# Side-chain variants of a minibinder against halobacterial thioredoxin

Target, thioredoxin from Halobacteria: MNEDEVESIPDRKYDELLDEDVNLSTDGSLDTEELDDSAAEPDETVHVESVEQFSDVTTRDDVVLVDFYADWCGPCNMLEPIVESVAANTVATVAKVDIDQQQGLAAQYGVRSVPTLVLFADGEQVEQLVGMQNEQNLTRLVERYS

Starting minibinder, 79 residues: SFEREMMKMYLKEQAESMAKNAVKKGVLSEERYERLMELLERTELTEEIMERLMEILMRNASNAEEAEEMIEEMIEVLQ

Predicted starting complex, target first:
Amino acid sequence: MNEDEVESIPDRKYDELLDEDVNLSTDGSLDTEELDDSAAEPDETVHVESVEQFSDVTTRDDVVLVDFYADWCGPCNMLEPIVESVAANTVATVAKVDIDQQQGLAAQYGVRSVPTLVLFADGEQVEQLVGMQNEQNLTRLVERYS
Amino acid sequence: SFEREMMKMYLKEQAESMAKNAVKKGVLSEERYERLMELLERTELTEEIMERLMEILMRNASNAEEAEEMIEEMIEVLQ
């Protein structure tokens, strides 16, 4: 009867109370448009569906953490909440690349196994990390280039 | 302890997910998937076994066939 409503309502109220910069004085779309192109605020996780989208994300955002993964990859599932936490606590945009769908991108960046993370800063690759990573290490790397 | 029970559940969930996706990719038979599930349910996960499972689950893989090999190694550990 009310399992869904109880859990949902408190989360929405907390979002409203955070007073995000995007909401101040203007609605969400105007806040986004008023921001300089620097994109200093963290964004959502982007699932890359094309080389063009990959290029757009990695050149537009100041710091992008690219997560090369596969569905059959156990540690990729374990890494996912870690990468999501980094995106939530830093300015990094996370871009997820499925190596089964984007074999060309994987080849272009020399990704020979999954998981592999590639960090972009100001449109350039600055780090490549093979295998599992912990949140503290990733956060430090992102903040170094922020 | 509570943390130990949470880790056991986490390991079982990750092993199941990996195996399920290996079946979808055609590199693991349904019979081997069911064997892994049976073993995860029946086997007492000691600290040694959990460490071995975590080591396997944390490995990189270059392709789906390597994931199948990792699943077979987990079955061997749980035997």

The site centres on the target's Trp72, a large aromatic residue in a loop, with acidic Asp71 and Asp100 nearby. A target helix contributes Gly74, Pro75, Asn77 and Met78, and the loop from Arg112 to Pro115 offers backbone groups for hydrogen bonding. The binder meets this surface with helices 1, 3 and 4 and the loop joining the last two.

All structures and binding outcomes here come from computational prediction, not measurement. Each step mutates the working design, meaning the best binder so far, and is compared with it.

## Step 1: Position 68

The mutation is alanine in place of Glu68, a helix 4 residue with no consistent target contact. The result is a large predicted gain, and Ala68 is carried forward.

Alanine makes no consistent contact either, although binder Leu57 now rests against target Met78. The effect may be indirect, through helix packing or charge, but contacts at position 68 do not explain it.

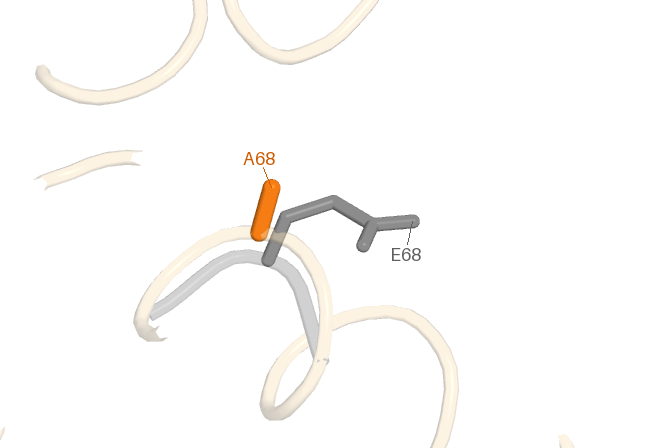
Alanine (orange) in place of Glu68 (gray), with no target residue near enough to appear in the blue used for the target in close-ups. Dashes in these pictures mark polar contacts in a single prediction; a bond that most other predictions lack is treated as absent in the text.

## Step 2: Positions 59 and 60

The binder loop takes tyrosine in place of Arg59 and proline in place of Asn60. Arg59 grazes target Pro75, while Asn60 lightly touches target Ser113 to Pro115 and Val130 to Met132. The pair is far inferior by the score and is dropped.

Tyr59 still only grazes target Pro75. Pro60 brushes it too, but loses touch with target Val130 to Met132. Proline restricts the backbone and may distort the loop, though its effect cannot be separated from the tyrosine's.

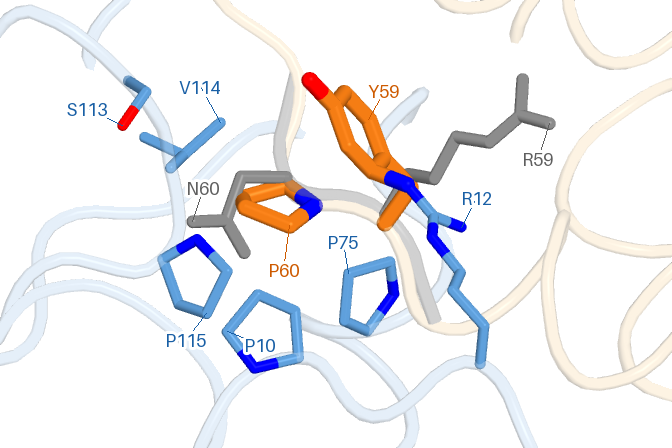
Tyrosine in place of Arg59 and proline in place of Asn60 near target Pro75 and Ser113 to Pro115, with the old binder laid onto the new pose.

## Step 3: Position 63

Glycine goes in place of Asn63, a loop residue in faint contact with target Trp72. This is predicted to weaken binding greatly, so Asn63 stays.

Gly63 keeps the same faint contact, leaving the loss unexplained by the interface. Glycine's flexibility may make the loop harder to hold in shape.

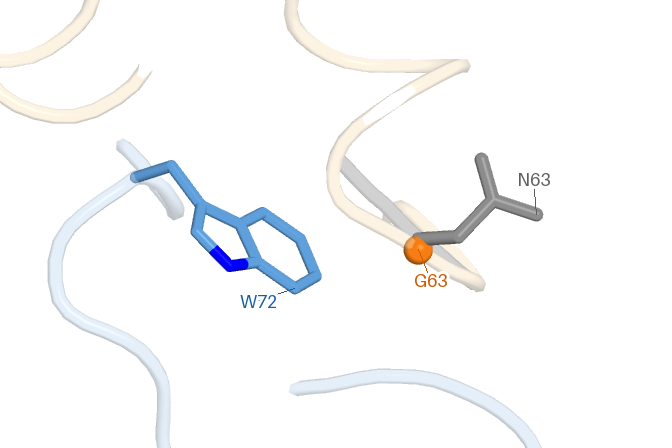
Glycine in place of Asn63, beside target Trp72.

## Step 4: Positions 61 and 64

This step puts phenylalanine in place of Ala61 in the loop and leucine in place of Ala64 in helix 4. Both alanines lie against target Trp72, and Ala61 shares a backbone-to-backbone hydrogen bond with target Val114. By the model, the variant is far less likely to bind, and both alanines remain.

The variant cannot be placed reliably on the target. Probably one or both larger side chains crowd the space the tryptophan occupies.

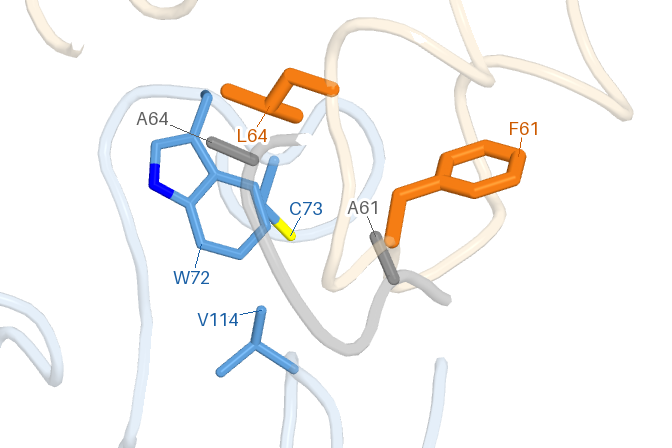
Phenylalanine in place of Ala61 and leucine in place of Ala64, laid onto the earlier pose beside target Trp72, Cys73 and Val114.

## Step 5: Position 25

Helix 1 takes isoleucine in place of Lys25, which leans on target Trp72 and forms a salt bridge with target Asp100. A large predicted loss follows, and Lys25 is retained.

No dependable binding pose emerges. Lysine seems to suit this spot because its hydrocarbon stem can cover the ring while its charged tip reaches the acid. Isoleucine has neither the length nor the charge.

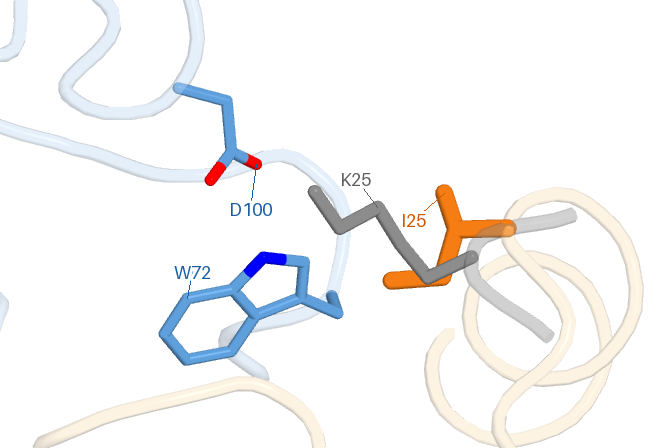
Isoleucine in place of Lys25, with target Trp72 and Asp100.

## Step 6: Positions 22 and 57

The mutations are leucine in place of Ala22 in helix 1 and isoleucine in place of Leu57 in helix 3. Ala22 just reaches target Trp72, and Leu57 rests on target Met78. Together they are predicted to improve binding, and both join the working design.

Leu22 sits firmly against target Trp72. Ile57 only skims target Gly74 and Pro75, while binder Met58 gains contact with that proline. Fuller burial of the tryptophan is a plausible reason, but neither mutation is tested alone.

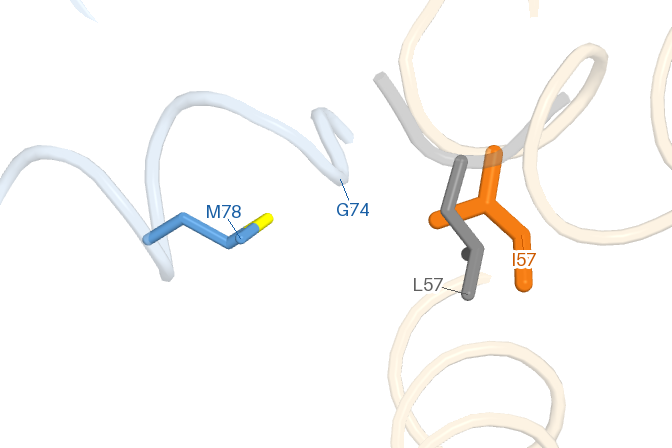
Isoleucine in place of Leu57, with target Gly74 and Met78.

## Step 7: Positions 18 and 62

Tyrosine goes in place of Met18, a helix 1 residue lying against target Gly74, and glycine in place of Ser62, a loop residue hydrogen-bonded to the backbone of target Arg112. The variant is far inferior by the score and is set aside.

Tyr18 contacts target Trp72, Cys73, Gly74 and Asn77, with hydrogen bonds to Asn77 and the Cys73 and Gly74 backbone. Binder Asn60 settles against target Val114, while Gly62 loses the serine's bond. Added contacts evidently do not guarantee a better design. Tyrosine's bulk, a looser loop or both could be responsible.

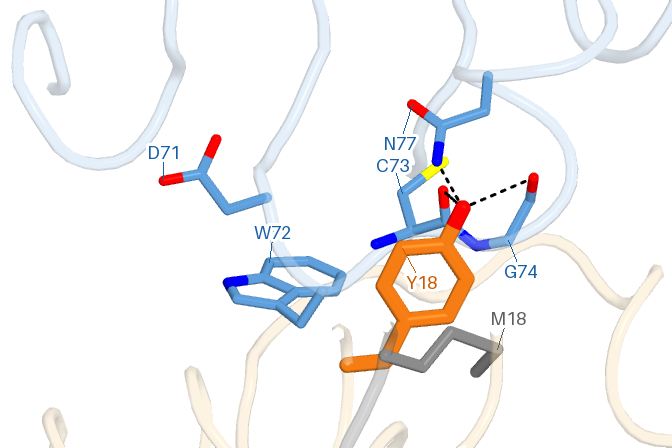
Tyrosine in place of Met18, with target Asp71 to Gly74 and Asn77.

## Step 8: Position 58

Helix 3 takes glutamate in place of Met58, which nestles among target Pro75, Met78 and Met132. The mutation is predicted to impair binding severely, so Met58 stays.

Of those target residues, Glu58 keeps only Met78. The patch is nonpolar, and a carboxylate probably covers it poorly while paying a penalty for leaving water.

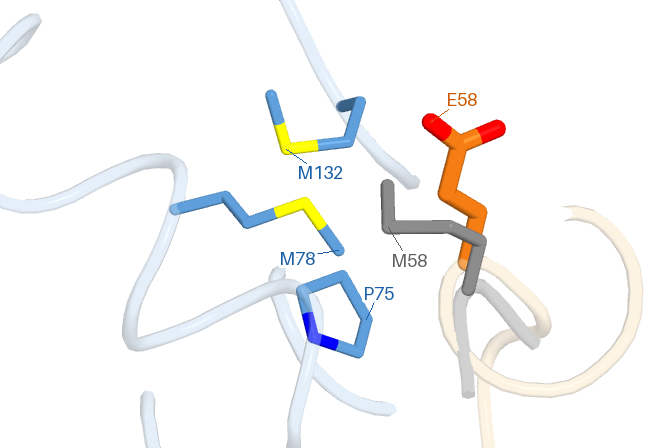
Glutamate in place of Met58, with target Pro75, Met78 and Met132.

## Step 9: Position 67

The mutation is glutamate in place of Ala67, whose methyl group meets target Trp72 from helix 4. This design is much less likely to bind, by the model, and is not kept.

Its position on the target becomes uncertain. A longer, charged side chain probably cannot fit so close to the ring.

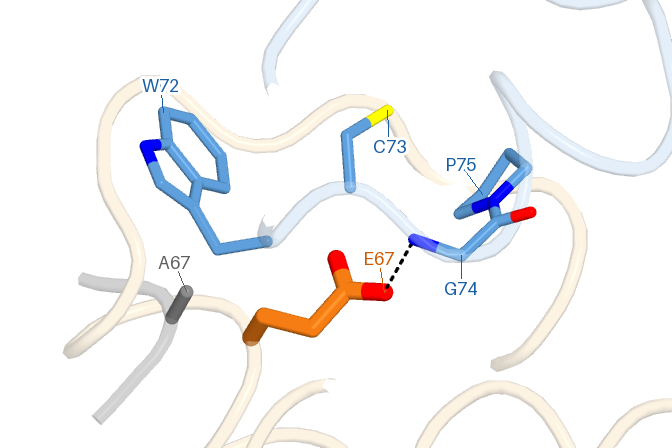
Glutamate in place of Ala67, with target Trp72 to Pro75.

## Step 10: Positions 14 and 64

This step combines asparagine in place of Gln14 in helix 1 with proline in place of Ala64. In the working design, Gln14 hydrogen-bonds to target Asn77 and Ala64 touches target Trp72. The outcome is a large predicted loss, and neither mutation is carried forward.

The complex has no reliable predicted arrangement. Asparagine may be too short to reach its partner, and proline may disturb helix 4 beside the tryptophan. Either could account for the result.

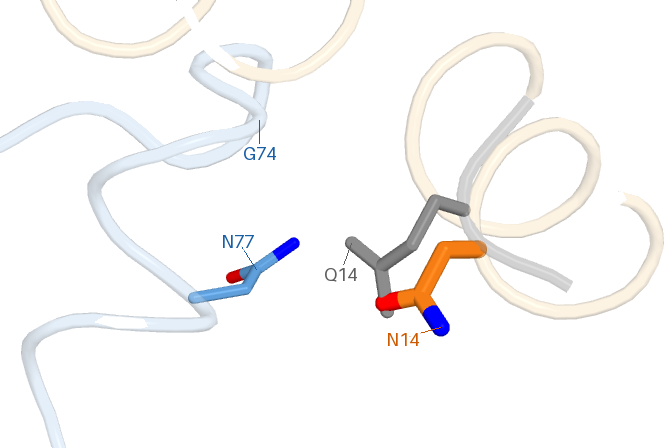
Asparagine in place of Gln14, laid onto the earlier pose beside target Gly74 and Asn77.

## Step 11: Position 18

Isoleucine goes in place of Met18, which lies against target Gly74. This is predicted to strengthen binding, and Ile18 enters the working design.

Ile18 contacts target Trp72 instead. Binder Gln14 also fits more closely against target Asn77, and binder Lys25 adds a salt bridge to target Asp71. A compact, branched hydrophobic side chain appears to complement the ring better than methionine does.

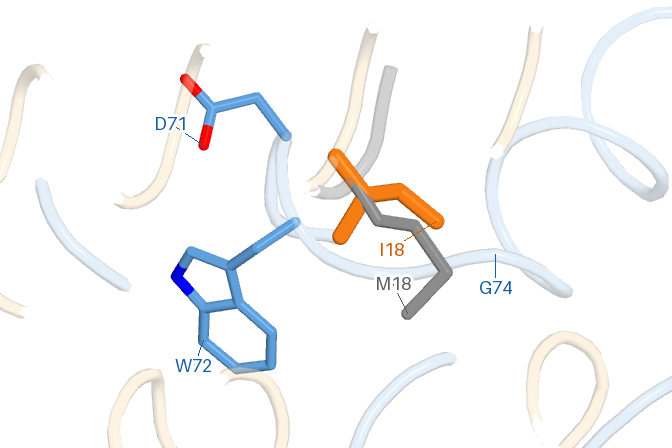
Isoleucine in place of Met18, with target Asp71, Trp72 and Gly74.

## Step 12: Positions 10 and 62

Each mutation here removes a hydroxyl: phenylalanine in place of Tyr10 and alanine in place of Ser62. Tyr10, in helix 1, rests on target Met78, and Ser62 bonds to the backbone of target Arg112. The pair is predicted to weaken binding greatly and is dropped.

The binder shifts on the target. Phe10 only brushes target Pro75, Ala62 has no consistent contact, and binder Gln14 loses its close fit against target Asn77. Either mutation may have unsettled the binder's orientation.

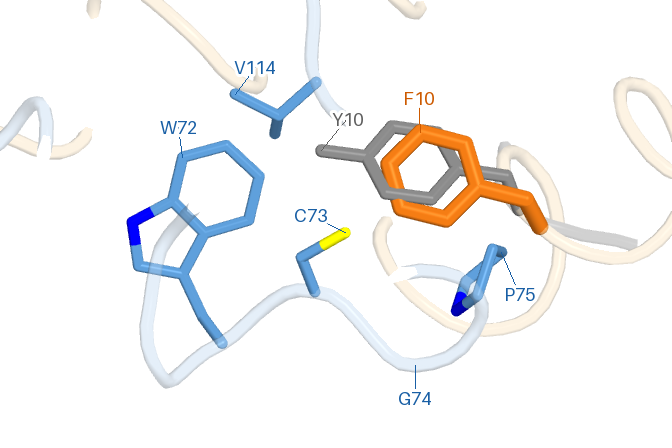
Phenylalanine in place of Tyr10 near target Trp72 to Pro75 and Val114, with the old binder laid onto the new pose.

## Step 13: Position 14

The mutation is serine in place of Gln14, which both lies against target Asn77 and hydrogen-bonds to it. The variant is far inferior by the score, so Gln14 remains.

Ser14 makes no lasting target contact, and the bridge from binder Lys25 to target Asp71 disappears. Polarity alone seems insufficient here: the side chain probably needs glutamine's reach, which also fits step 10.

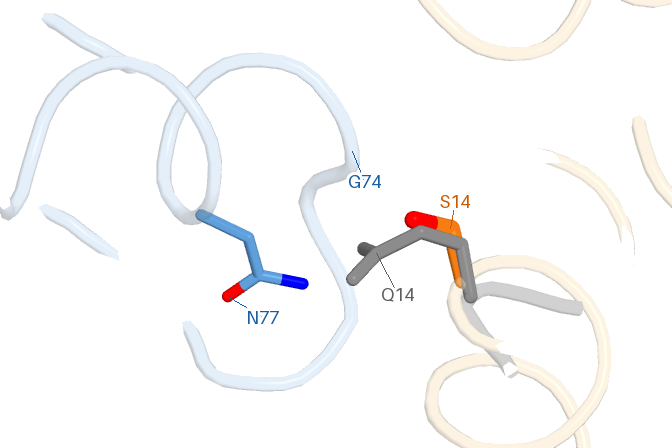
Serine in place of Gln14, with target Gly74 and Asn77.

## Step 14: Positions 18 and 63

Tyrosine goes in place of Ile18 and aspartate in place of Asn63. Ile18 sits against target Trp72, which Asn63 only grazes. The model makes this variant far less likely to bind, and the working design is unchanged.

Tyr18 spreads across target Trp72 to Pro75, Asp63 still grazes the tryptophan, and binder Asn60 gains contact with target Val114. Binder Gln14 loses its close fit to target Asn77, and binder Lys25 its bridge to target Asp71. Both Tyr18 variants fare poorly, suggesting excess bulk, but each also carries a loop mutation that could be the cause.

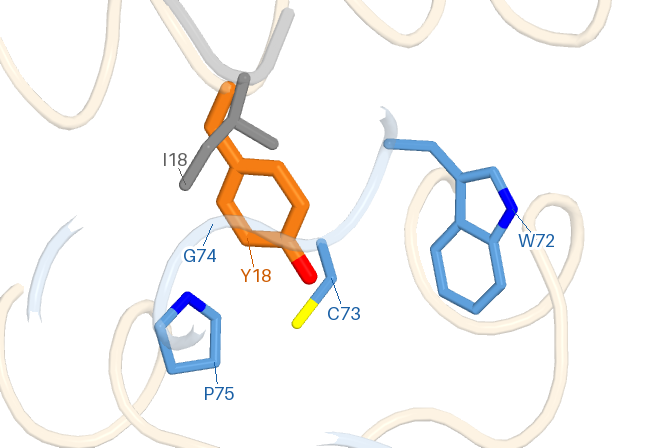
Tyrosine in place of Ile18 near target Trp72 to Pro75, with the old binder laid onto the new pose.

## Step 15: Position 21

Helix 1 takes arginine in place of Asn21, which touches target Asp71 and hydrogen-bonds to its backbone. This is predicted to impair binding sharply, and Asn21 is kept.

Arg21 contacts target Asp71 and Trp72, but makes neither the backbone bond nor a salt bridge. Binder Lys25 also loses its bridge to that aspartate. A short, well-placed amide appears to serve better than a long, positively charged side chain.

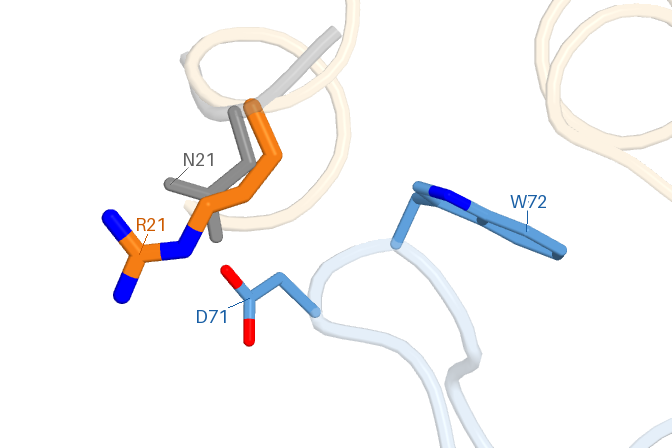
Arginine in place of Asn21, with target Asp71 and Trp72.

## Step 16: Position 62

Lysine goes in place of Ser62, the hydrogen-bond partner of the target's Arg112 backbone. Predicted binding is about the same, and Ser62 stays.

Lys62 only skims target Trp72, Ile99, Arg112 and Ser113. The serine's bond is gone, as are binder Gln14's close fit to target Asn77 and binder Lys25's bridge to target Asp71. These contacts therefore seem dispensable, and their loss alone is unlikely to explain the earlier declines.

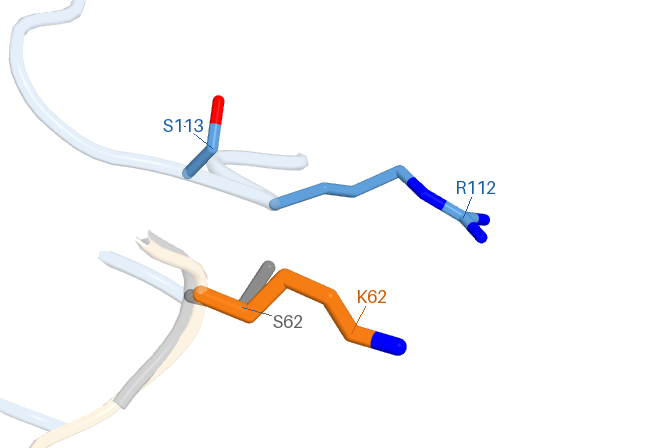
Lysine in place of Ser62, with target Arg112 and Ser113.

## Step 17: Position 48

The mutation is aspartate in place of Glu48, a helix 3 residue without consistent target contact. The two designs are roughly level by the score, and Glu48 is retained.

Asp48 likewise stays clear of the target. Shortening this side chain while keeping its charge probably changes little at the interface.

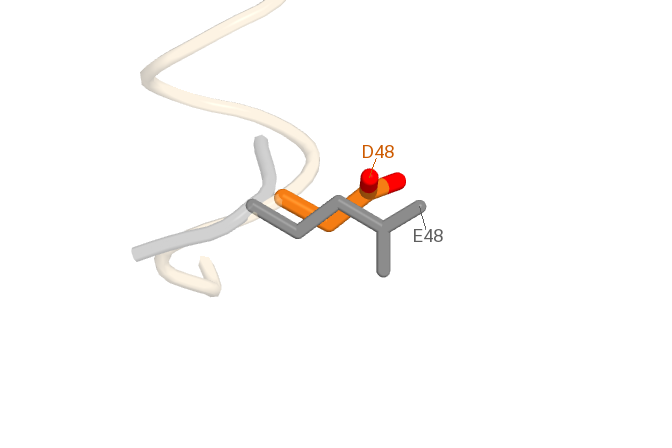
Aspartate in place of Glu48, with no target residue close enough to draw.

## Step 18: Position 67

Helix 4 takes lysine in place of Ala67, which lies against target Trp72. The result is a large predicted loss, so Ala67 remains.

As with glutamate in step 9, no trustworthy pose is found. Since both charges fare poorly, the likely problem is size, or burying any charge beside the ring.

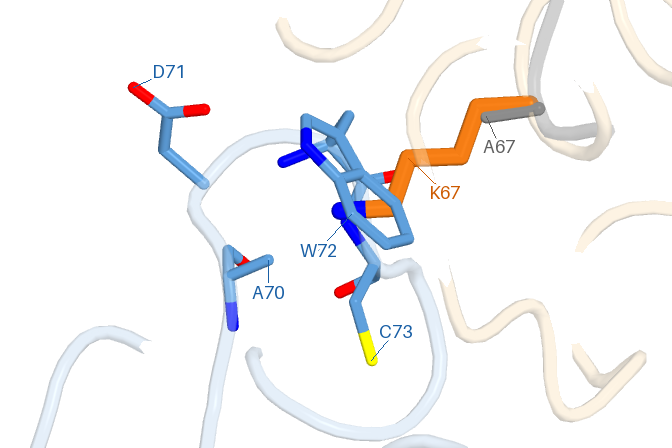
Lysine in place of Ala67, laid onto the earlier pose beside target Ala70 to Cys73.

## The final design and what the predictions favor

The best design overall carries Ile18, Leu22, Ile57 and Ala68. It is far superior to the start by the score, and its interface is predicted with confidence.

Final sequence: SFEREMMKMYLKEQAESIAKNLVKKGVLSEERYERLMELLERTELTEEIMERLMEIIMRNASNAEEAAEMIEEMIEVLQ

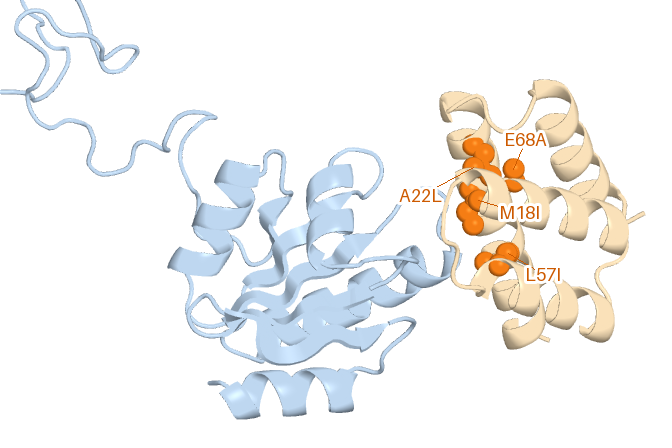
The final complex, with the target pale blue, the binder pale orange and side chains that differ from the start as orange spheres.

Above all, the predictions favor a snug nonpolar enclosure for target Trp72. Binder Ile18, Leu22 and the stem of Lys25 supply aliphatic surface from helix 1, while Ala61, Ala64 and Ala67 appear to need their small size. Around this core, the favored polar residues have the reach to meet their partners: binder Gln14 to target Asn77, Asn21 to the target's Asp71 backbone, and Lys25 to target Asp100.

The target's Pro75 and Met78 patch favors hydrophobic cover from binder Met58, with Tyr10 alongside. The binder loop pairs the backbone of Ala61 with target Val114, and tolerates serine or lysine at position 62. Off the interface, alanine is favored over glutamate at binder position 68.

In the binder, the predictions argue against glutamate at 58, long charged residues at 67, serine at 14, arginine at 21, isoleucine at 25 and glycine at 63. Tyrosine at 18, bulk at 61 or 64 and proline at 60 or 64 are also suspect, though they appear only in paired mutations.